# A helical minibinder against bacterial biotin carboxylase

The target is bacterial biotin carboxylase, or a portion of it: MIKKILIANRGEIAVRILRACHELRVSVAVVYSQPDRGALHVRYADEAYSLGSGPIKDTYLNMDKIIAKKCSAEAIHPGYGFLSENRDFAEICQRKGLVFIGPHWREPPVHGPKDSNPRFHG

The starting binder has 69 residues: EVEKVRKQAAAAHKNVKKVQKRLNAIKEPKTSPRWINTKREKKSALQRFGYLIQKLAELREEDKERRAQ

In silico complex, binder last:
């Protein structure tokens, strides 16, 4: 069964991750706010879910809305910024059985479980 | 370099599928060590796959910018 990844970001960040997923024939779901309803990441995704209208705190930074759109995804890729460094979001993903894929612009320590506090997560 | 990372990502994707098959075959309850360890292995496999996807996306962007210059 092909895994589905939910990309919790927008714009060029989401498109770059989406294209890499599609190269490997992995299904991609995205989220979007109302102003972004015609954006490229929405048009290229296999599934797209509205976060509604409002400021970024009520859309792309709203953890509850994004988690409600998990849509059978096995993992969430937050891209850069937004929720990518949010410890509460990573914890919520764990509680819901979703794998949080953090961007790693520094390679993580080899098998460093307890030193993976939110500052180094991801 | 890009093709190497793409092959690594494809192998990581296959590994996720393999671990999922093992997880699906476990008859023991979700509290058992076998189930818990296999679930942890799936999480690690997905994280490695996601890292490779990110790396591939970065390499594709670097190549695109180089060709545009």
């Amino acid at each position: 069964m092909i895994k589905k990844i939910l990309i919790a970001n927008r714009g060029e960040i989401a498109v770059r991750i989406l294209r890499a997923c599609h190269e490997l024939r992995v299904s991609v779901a995205v989220v979007y706010s109302q102003p972004d309803r015609g954006a490229l990441h929405v048009r290229y995704a296999d599934e797209a879910y509205s976060l509604g209208s409002g400021p970024i705190k009520d859309t792309y930074l709203n953890m509850d809305k994004i988690i409600a759109k998990k849509c059978s995804a096995e993992a969430i890729h937050p891209g850069y910024g937004f929720l990518s460094e949010n410890r509460d979001f990573a914890e919520i993903c764990q509680r819901k059985g979703l794998v949080f894929i953090g961007p790693h612009w520094r390679e993580p320590p080899v098998h460093g479980p307890k030193d993976s506090n939110p500052r180094f997560h991801g | 370099e890009v093709e190497k990372v793409r092959k690594q990502a494809a192998a990581a994707h296959k590994n996720v599928k393999k671990v999922q098959k093992r997880l699906n075959a476990i008859k023991e309850p979700k509290t058992s060590p076998r189930w818990i360890n296999t679930k942890r292995e799936k999480k690690s496999a997905l994280q490695r796959f996601g890292y490779l996807i990110q790396k591939l996306a970065e390499l594709r962007e670097e190549d695109k910018e180089r060709r545009a210059q």

The site centres on a target helix bearing Arg16, Ala20, Cys21, Glu23 and Leu24. Beside it lie the strand residues Ile5 and His77 and the loop residues Val26, Glu74, Tyr80 and Val99. The binder lays its second helix along this surface, while its first helix reaches the target's Leu24 and Val26.

Each effect described here comes from a computed assessment of a predicted structure, and nothing is measured. Every mutant is built on, and compared with, the best design so far, called the parent.

## p.His13Lys

His13, in the binder's first helix, rests against the target's Val26. The mutant carrying p.His13Lys is predicted to outperform the parent in binding.

Lysine keeps that contact, adds the target's Ile2, and hydrogen bonds to the target backbone at Leu24 and Arg25. Elsewhere, binder Tyr51 meets target Trp105. Lysine probably suits the spot because its long stem can lie along nonpolar groups while its amine reaches backbone carbonyls. This mutant becomes the parent.

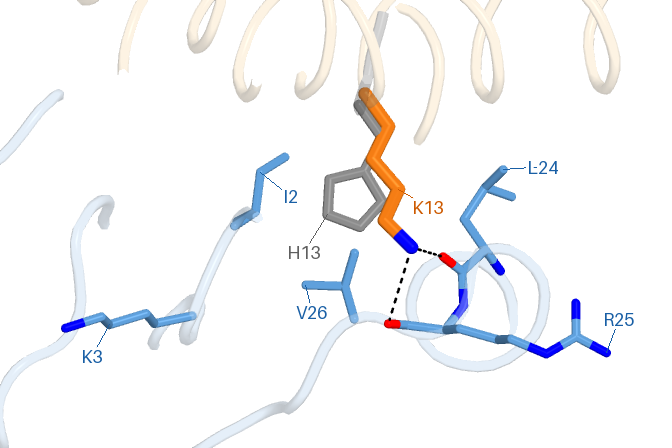
Binder p.His13Lys beside target Ile2, Leu24, Arg25 and Val26, with the old side chain gray, the new one orange and the target's residues blue. Each close-up shows one of several predicted models, with close polar atoms joined by dashes; a bond that most other predictions lack is treated as absent in the text.

## p.Ile53Phe

Ile53, in the binder's second helix, sits against the target's Ala20, Cys21 and Leu24. Given p.Ile53Phe, the mutant is expected to fall far short of the parent.

No reliable binding arrangement emerges, so there are no new contacts to read. Phenylalanine is still hydrophobic, which suggests that the difficulty is fitting a large, flat ring between closely apposed helices. Ile53 stays.

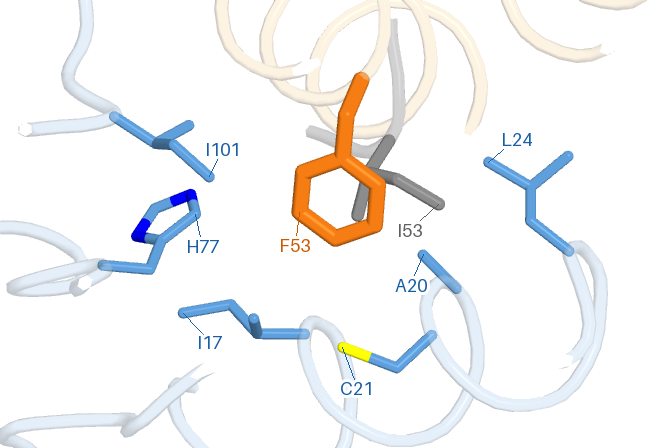
Binder p.Ile53Phe among target Ile17, Ala20, Cys21 and Leu24.

## p.Ile53Glu

The same isoleucine, on the target's Ala20, Cys21 and Leu24, now gives way to an acid. With p.Ile53Glu in place, predicted binding falls sharply.

Again the binder cannot be placed with confidence. Burying a carboxylate on this nonpolar patch would cost it its water with little in return. Together, the two mutants suggest that both shape and hydrophobicity matter here, and Ile53 is kept.

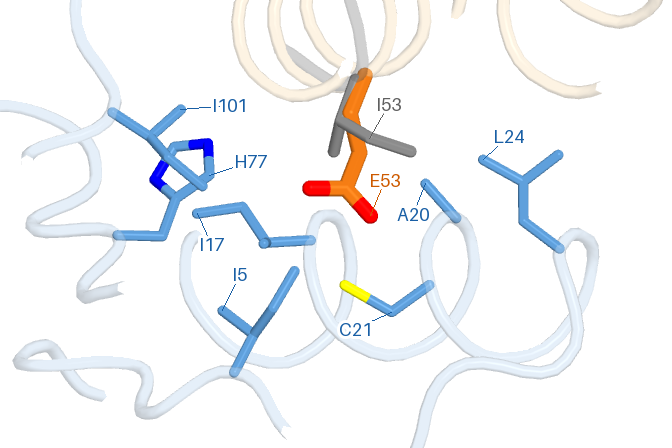
Binder p.Ile53Glu with target Ala20, Cys21, Leu24 and His77.

## p.Lys13Met

Binder Lys13 touches the target's Ile2 and Val26 and bonds to its backbone at Leu24 and Arg25. The change p.Lys13Met yields a binder modelled to grip much less firmly than the parent.

Methionine touches the target's Ile2 and Leu24 but makes neither hydrogen bond, and binder Ala9 loses target Leu24. Since methionine resembles the lysine stem, the missing amine is the likely cause. Lys13 remains.

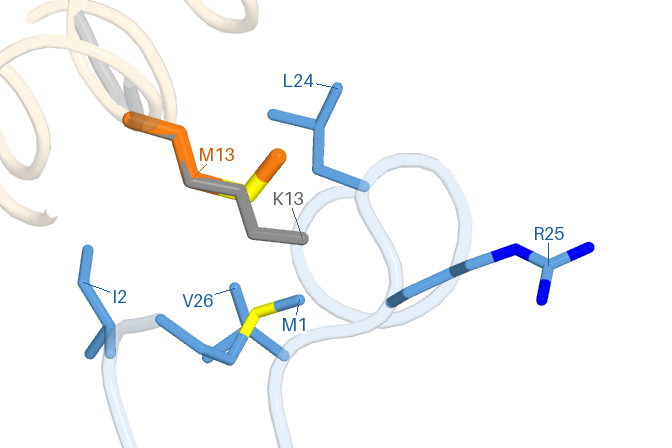
Binder p.Lys13Met near target Ile2, Leu24, Arg25 and Val26.

## p.Lys17Asp + p.Glu58Asp

Lys17, in the binder's first helix, touches target Met1, while Glu58, in the second, lies against target Tyr80 and hydrogen bonds to it. This double mutant is predicted to roughly match the parent.

Asp17 adds hydrogen bonds to the target backbone at Met1 and Ile2, Asp58 retains the Tyr80 contacts, and binder Gln47 bonds to the backbone of target Phe100. However, binder Lys13 loses its bond to target Arg25, and binder Tyr51 leaves target Trp105. Gains and losses may cancel, though the two changes cannot be separated. Neither is adopted from this mutant.

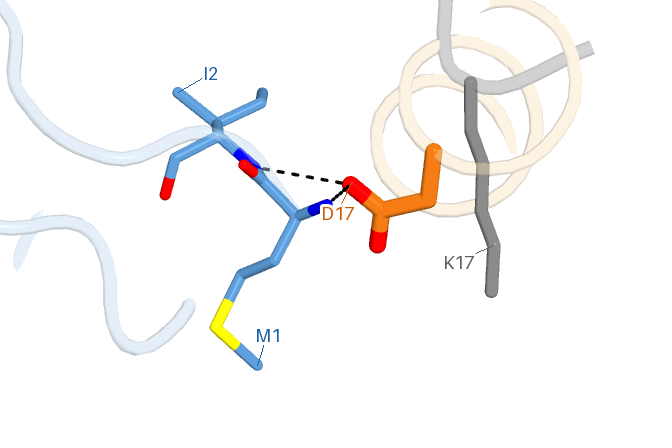
Binder p.Lys17Asp next to target Met1 and Ile2.

## p.Arg48Asp

Arg48, in the binder's second helix, only grazes the target's Trp105. Given p.Arg48Asp, the mutant is expected to bind about as well as the parent.

Aspartate finds no lasting partner. Binder Tyr51 loses target Trp105, and binder Gln54 loses its hydrogen bond to target His77, apparently at little cost. Tolerance of a charge reversal suggests that position 48 is peripheral. The parent is unchanged.

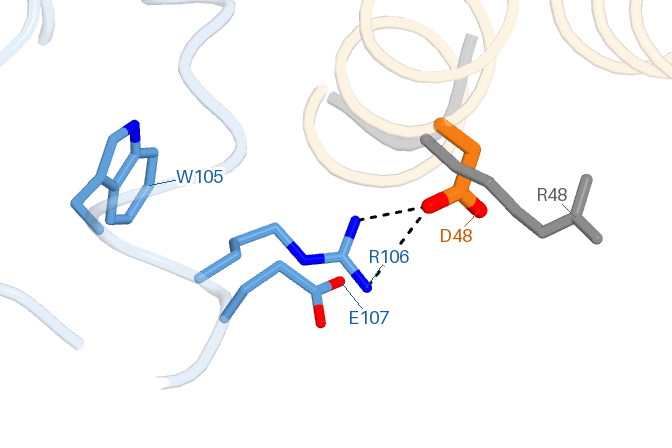
Binder p.Arg48Asp near target Trp105, Arg106 and Glu107.

## p.Lys17Glu + p.Glu61Gln

Binder Lys17 touches target Met1. Glu61, in the second helix, forms a salt bridge with target Arg16 but also sits near target Glu12, a like charge. With p.Lys17Glu + p.Glu61Gln in place, predicted binding rises.

Glu17 still touches Met1, and Gln61 lies against Arg16 with a hydrogen bond in place of the salt bridge. The neutral amide plausibly relieves repulsion from Glu12 while keeping the arginine engaged, but removing the lysine could also contribute. Both changes enter the parent.

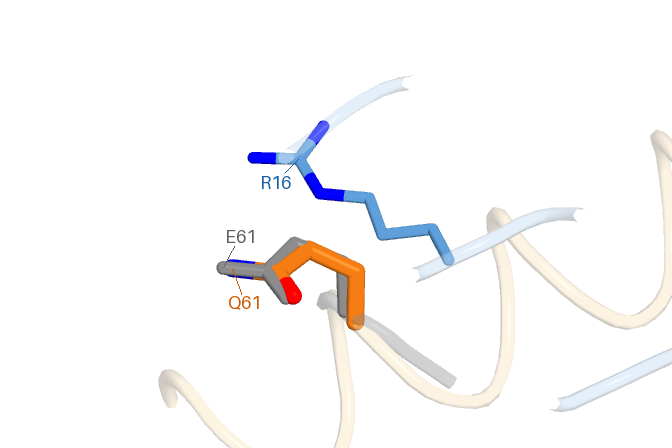
Binder p.Glu61Gln beside target Arg16.

## p.Gln47Arg

Gln47, in the binder's second helix, contacts the target's Val99 and Trp105. The change p.Gln47Arg yields a binder modelled to grip about as firmly as the parent.

Arginine keeps Val99 and loses Trp105, while binder Leu46 picks up the target's Glu74 and Ala75. Either long side chain can presumably cover the valine with its stem, and the new charge finds no salt bridge. Gln47 is retained.

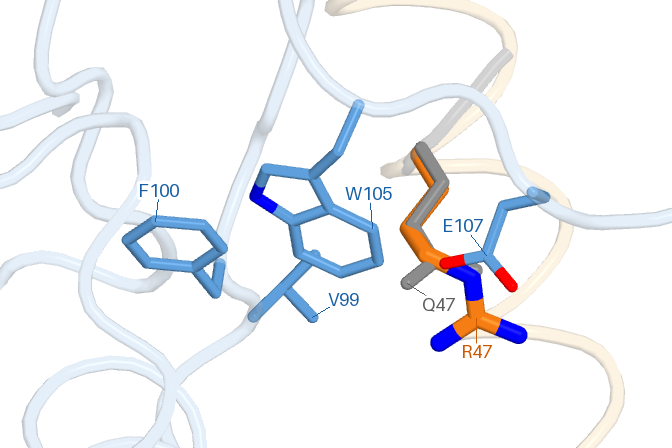
Binder p.Gln47Arg with target Val99, Phe100 and Trp105.

## p.Ala57Tyr

Ala57, in the binder's second helix, lies against the target's Arg16. The mutant carrying p.Ala57Tyr is predicted to underperform the parent by a wide margin.

Tyrosine reaches the target's Ile13 as well as Arg16, but binder Ile53, Leu56 and Gln61 lose their contacts with target Leu24, Ala20 and Arg16, respectively. The ring seems to wedge the helices apart where a methyl group lets them close. Ala57 stays.

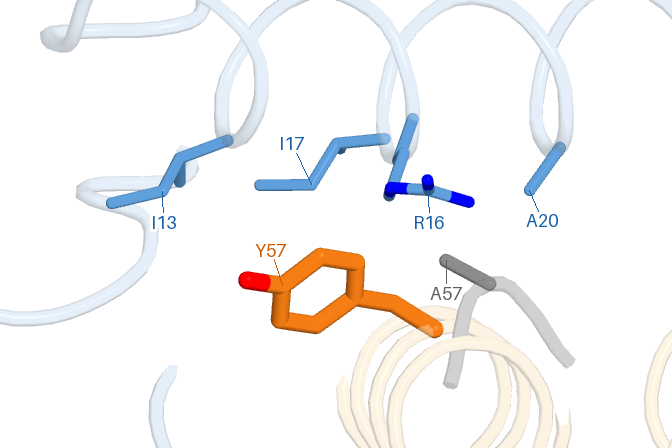
Binder p.Ala57Tyr among target Ile13, Arg16, Ile17 and Ala20.

## p.Leu46Tyr + p.Gln47Ala

In the binder's second helix, Leu46 touches the target's Ile2 and Val99, and Gln47 touches its Val99 and Trp105. Given both changes, the mutant is expected to fall short of the parent.

Tyr46 spreads across the target's Ile5, Glu74, Ala75 and Val99, whereas Ala47 hardly reaches Val99. Binder Lys43 loses Val99 too, and binder Phe49 loses Ile5. The ring may displace its neighbours, or the alanine may leave the valine poorly covered. Both changes are dropped.

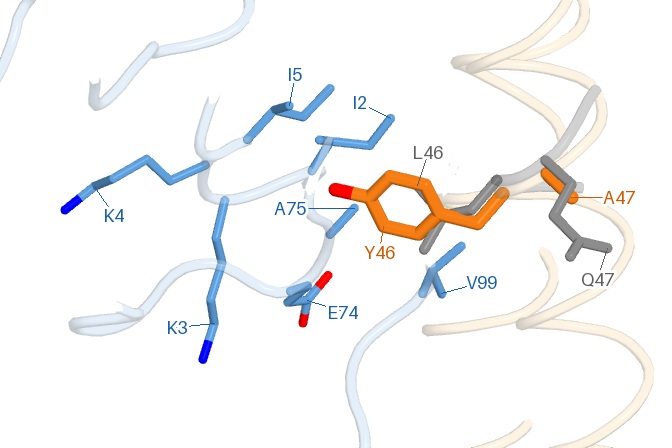
Binder p.Leu46Tyr + p.Gln47Ala with target Ile2, Ile5, Glu74, Ala75 and Val99.

## p.Glu17Gln

Binder Glu17 rests on the target's Met1. With p.Glu17Gln in place, predicted binding stays about level.

Glutamine makes the same contact, as lysine and aspartate also do. A negative charge therefore seems unnecessary here, which hints, without proving it, that Gln61 accounts for the earlier paired gain. The parent keeps Glu17.

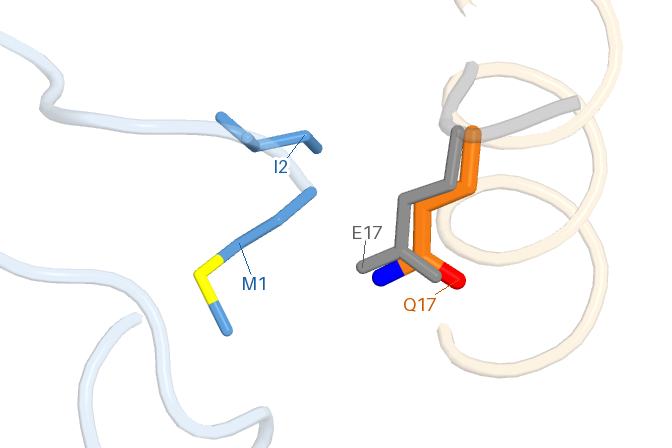
Binder p.Glu17Gln next to target Met1 and Ile2.

## p.Leu56Ile

Leu56, in the binder's second helix, covers the target's Ala20. The change p.Leu56Ile yields a binder expected to grip about as firmly as the parent.

Isoleucine covers Ala20 too. At target Glu23, binder Arg6 loses a close contact and binder Arg60 gains one, while binder Leu46 reaches target Glu74. An aliphatic group of the same size appears to serve equally well. Leu56 remains.

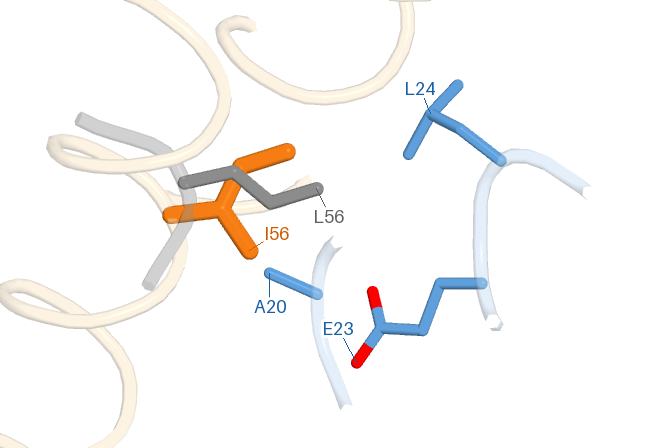
Binder p.Leu56Ile beside target Ala20, Glu23 and Leu24.

## p.Arg6Met + p.Tyr51Asn

Arg6, in the binder's first helix, forms a salt bridge with target Glu23, and Tyr51, in the second, leans on target Trp105. This double mutant is predicted to underperform the parent badly.

Met6 touches the target's Glu23 and Leu24 but cannot pair charges, and Asn51 merely brushes its Ile101 and Gly102. The Trp105 contact also disappears in mutants that match their parent, so the lost salt bridge is the stronger suspect, although neither change is tested alone. Both are discarded.

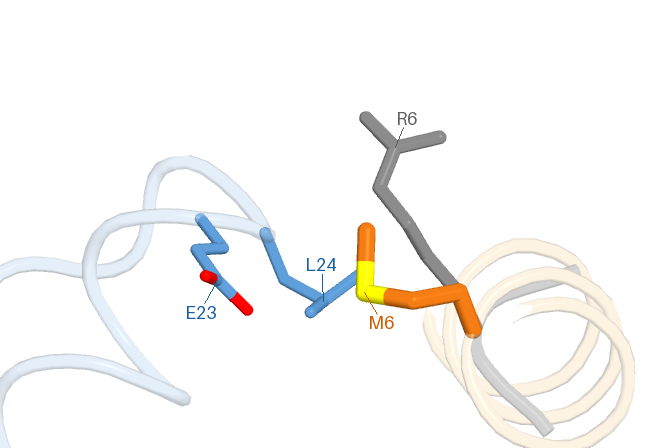
Binder p.Arg6Met near target Glu23 and Leu24.

## p.Leu46Ala + p.Arg60Glu

Binder Leu46 contacts the target's Ile2 and Val99, while Arg60, in the second helix, makes another salt bridge to target Glu23. Given p.Leu46Ala + p.Arg60Glu, the mutant is expected to fall well below the parent.

Ala46 retains both partners, but binder Lys13, Lys43 and Phe49 lose target Ile2, Val99 and Ile5, respectively. Glu60 now puts a negative charge beside Glu23. Repulsion and looser hydrophobic packing could each explain the drop, and neither change is kept.

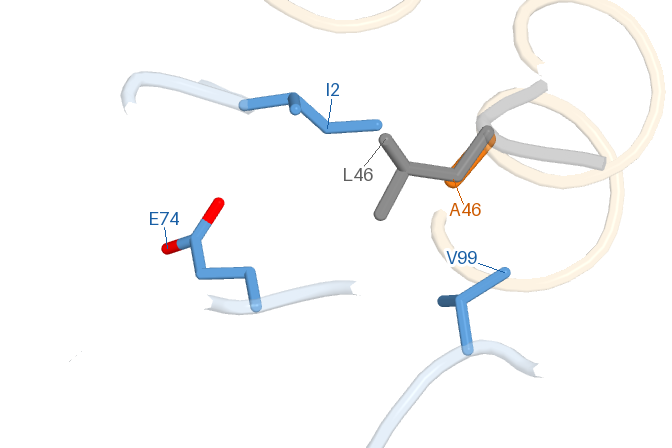
Binder p.Leu46Ala with target Ile2, Glu74 and Val99.

## p.Leu56Asn

Binder Leu56, lying over target Ala20, is exchanged for a polar residue. With p.Leu56Asn in place, predicted binding falls steeply.

Asparagine only skims the target's Ala20 and Glu23. Binder Arg6 loses its close contact with Glu23, but that also happens with the tolerated isoleucine. The better explanation is probably the loss of nonpolar cover over Ala20. Leu56 stays.

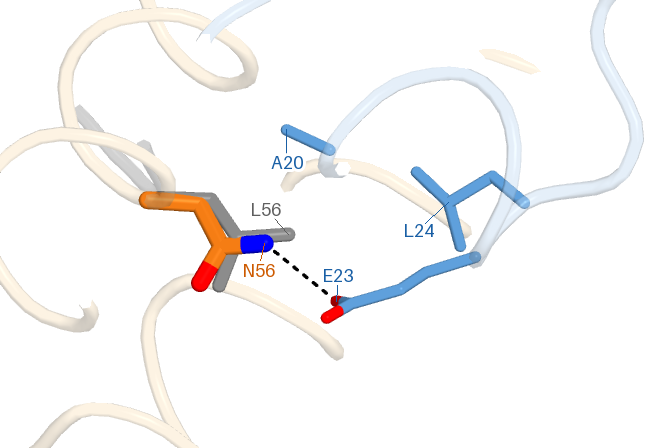
Binder p.Leu56Asn beside target Ala20, Glu23 and Leu24.

## p.Glu58Asp

Binder Glu58 lies against target Tyr80 and hydrogen bonds to it. Made on its own, p.Glu58Asp yields a binder modelled to grip more firmly than the parent.

Aspartate keeps both interactions and adds a salt bridge to target Arg16. Binder Gln61 gives up its hydrogen bond to that arginine and settles against target Glu12. The shorter acid seems well placed to engage both Tyr80 and Arg16. The bridge is absent in the earlier mutant containing Asp58, where binder Glu61 still pairs with Arg16, so the benefit may depend on having Gln61. This mutant becomes the parent.

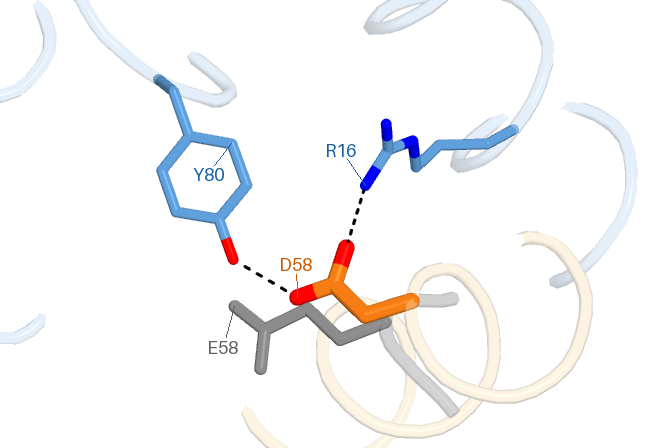
Binder p.Glu58Asp with target Arg16 and Tyr80.

## p.Leu56Phe

Here binder Leu56, on target Ala20, is replaced by an aromatic residue. The mutant carrying p.Leu56Phe is predicted to underperform the parent.

The ring touches the target's Ala20 and Glu23, while binder Arg6 and Ala9 lose close contacts with target Glu23 and Leu24. It preserves nonpolar cover, unlike asparagine, but its bulk may nudge the first helix away. Leu56 is retained.

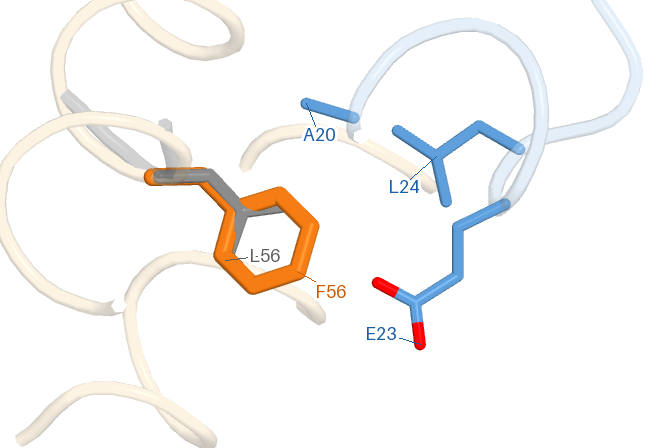
Binder p.Leu56Phe near target Ala20, Glu23 and Leu24.

## p.Leu46His

In the current parent, binder Leu46 rests on target Val99. Given p.Leu46His, the mutant is expected to fall short of the parent.

Histidine keeps Val99, reaches target Ile5 and hydrogen bonds to target Glu74. Yet binder Phe49 loses Ile5, binder Ala9 loses target Leu24, and the binder's Gly50 backbone loses its bond to target His77. All three replacements of Leu46 coincide with Phe49 leaving Ile5, suggesting that leucine helps seat its neighbour. Leu46 remains.

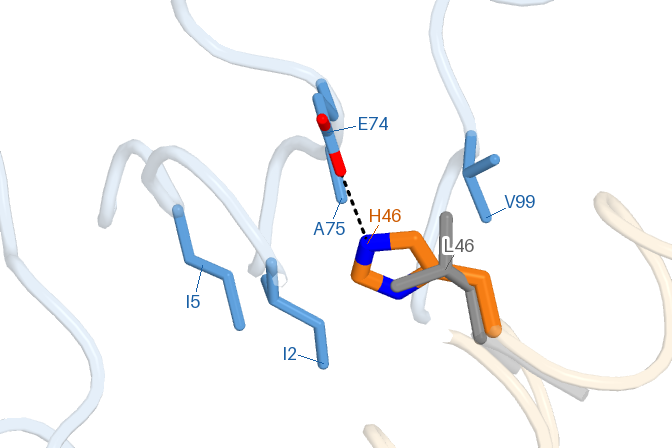
Binder p.Leu46His among target Ile5, Glu74, Ala75 and Val99.

## The resulting design

The best design carries p.His13Lys + p.Lys17Glu + p.Glu58Asp + p.Glu61Gln. Its interface is modelled with confidence, and it is predicted to bind far better than the starting binder.

Its sequence is: EVEKVRKQAAAAKKNVEKVQKRLNAIKEPKTSPRWINTKREKKSALQRFGYLIQKLADLRQEDKERRAQ

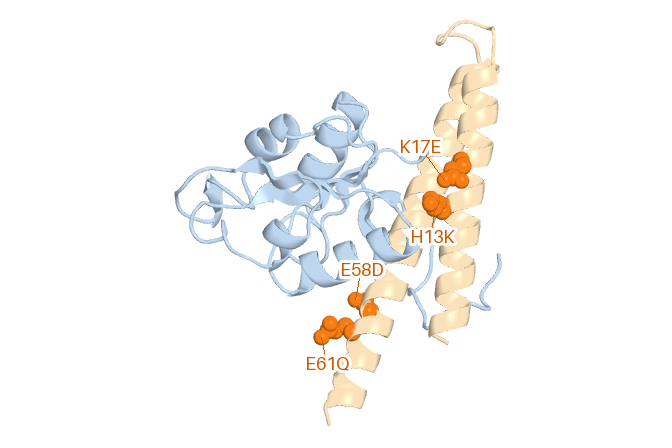
The whole final complex, with the target pale blue, the binder pale orange and the side chains that differ from the start as orange spheres.

## What this target wants

The predictions favor a snug aliphatic centre against the target helix: binder Ile53 on target Ala20, Cys21 and Leu24, leucine or isoleucine at binder position 56, and a small residue such as alanine at 57. Binder Leu46 and Phe49 extend this surface to the target's Val99 and Ile5, although Phe49 itself is never varied.

Around that centre, they favor binder Lys13 reaching the target backbone at Leu24, and Asp58 engaging target Arg16 and Tyr80 with a neutral Gln61 nearby. Binder Arg6 and Arg60 look worth keeping opposite target Glu23, though that evidence comes from paired changes. Binder positions 17, 47 and 48 appear more forgiving.

The predictions disfavor rings at binder positions 46, 53, 56 and 57, an acid at 53, a short polar residue at 56 and loss of the amine at 13. Acids facing the target's Glu12 or Glu23 are probably best avoided too. A new contact seems to help little when it unseats those around it.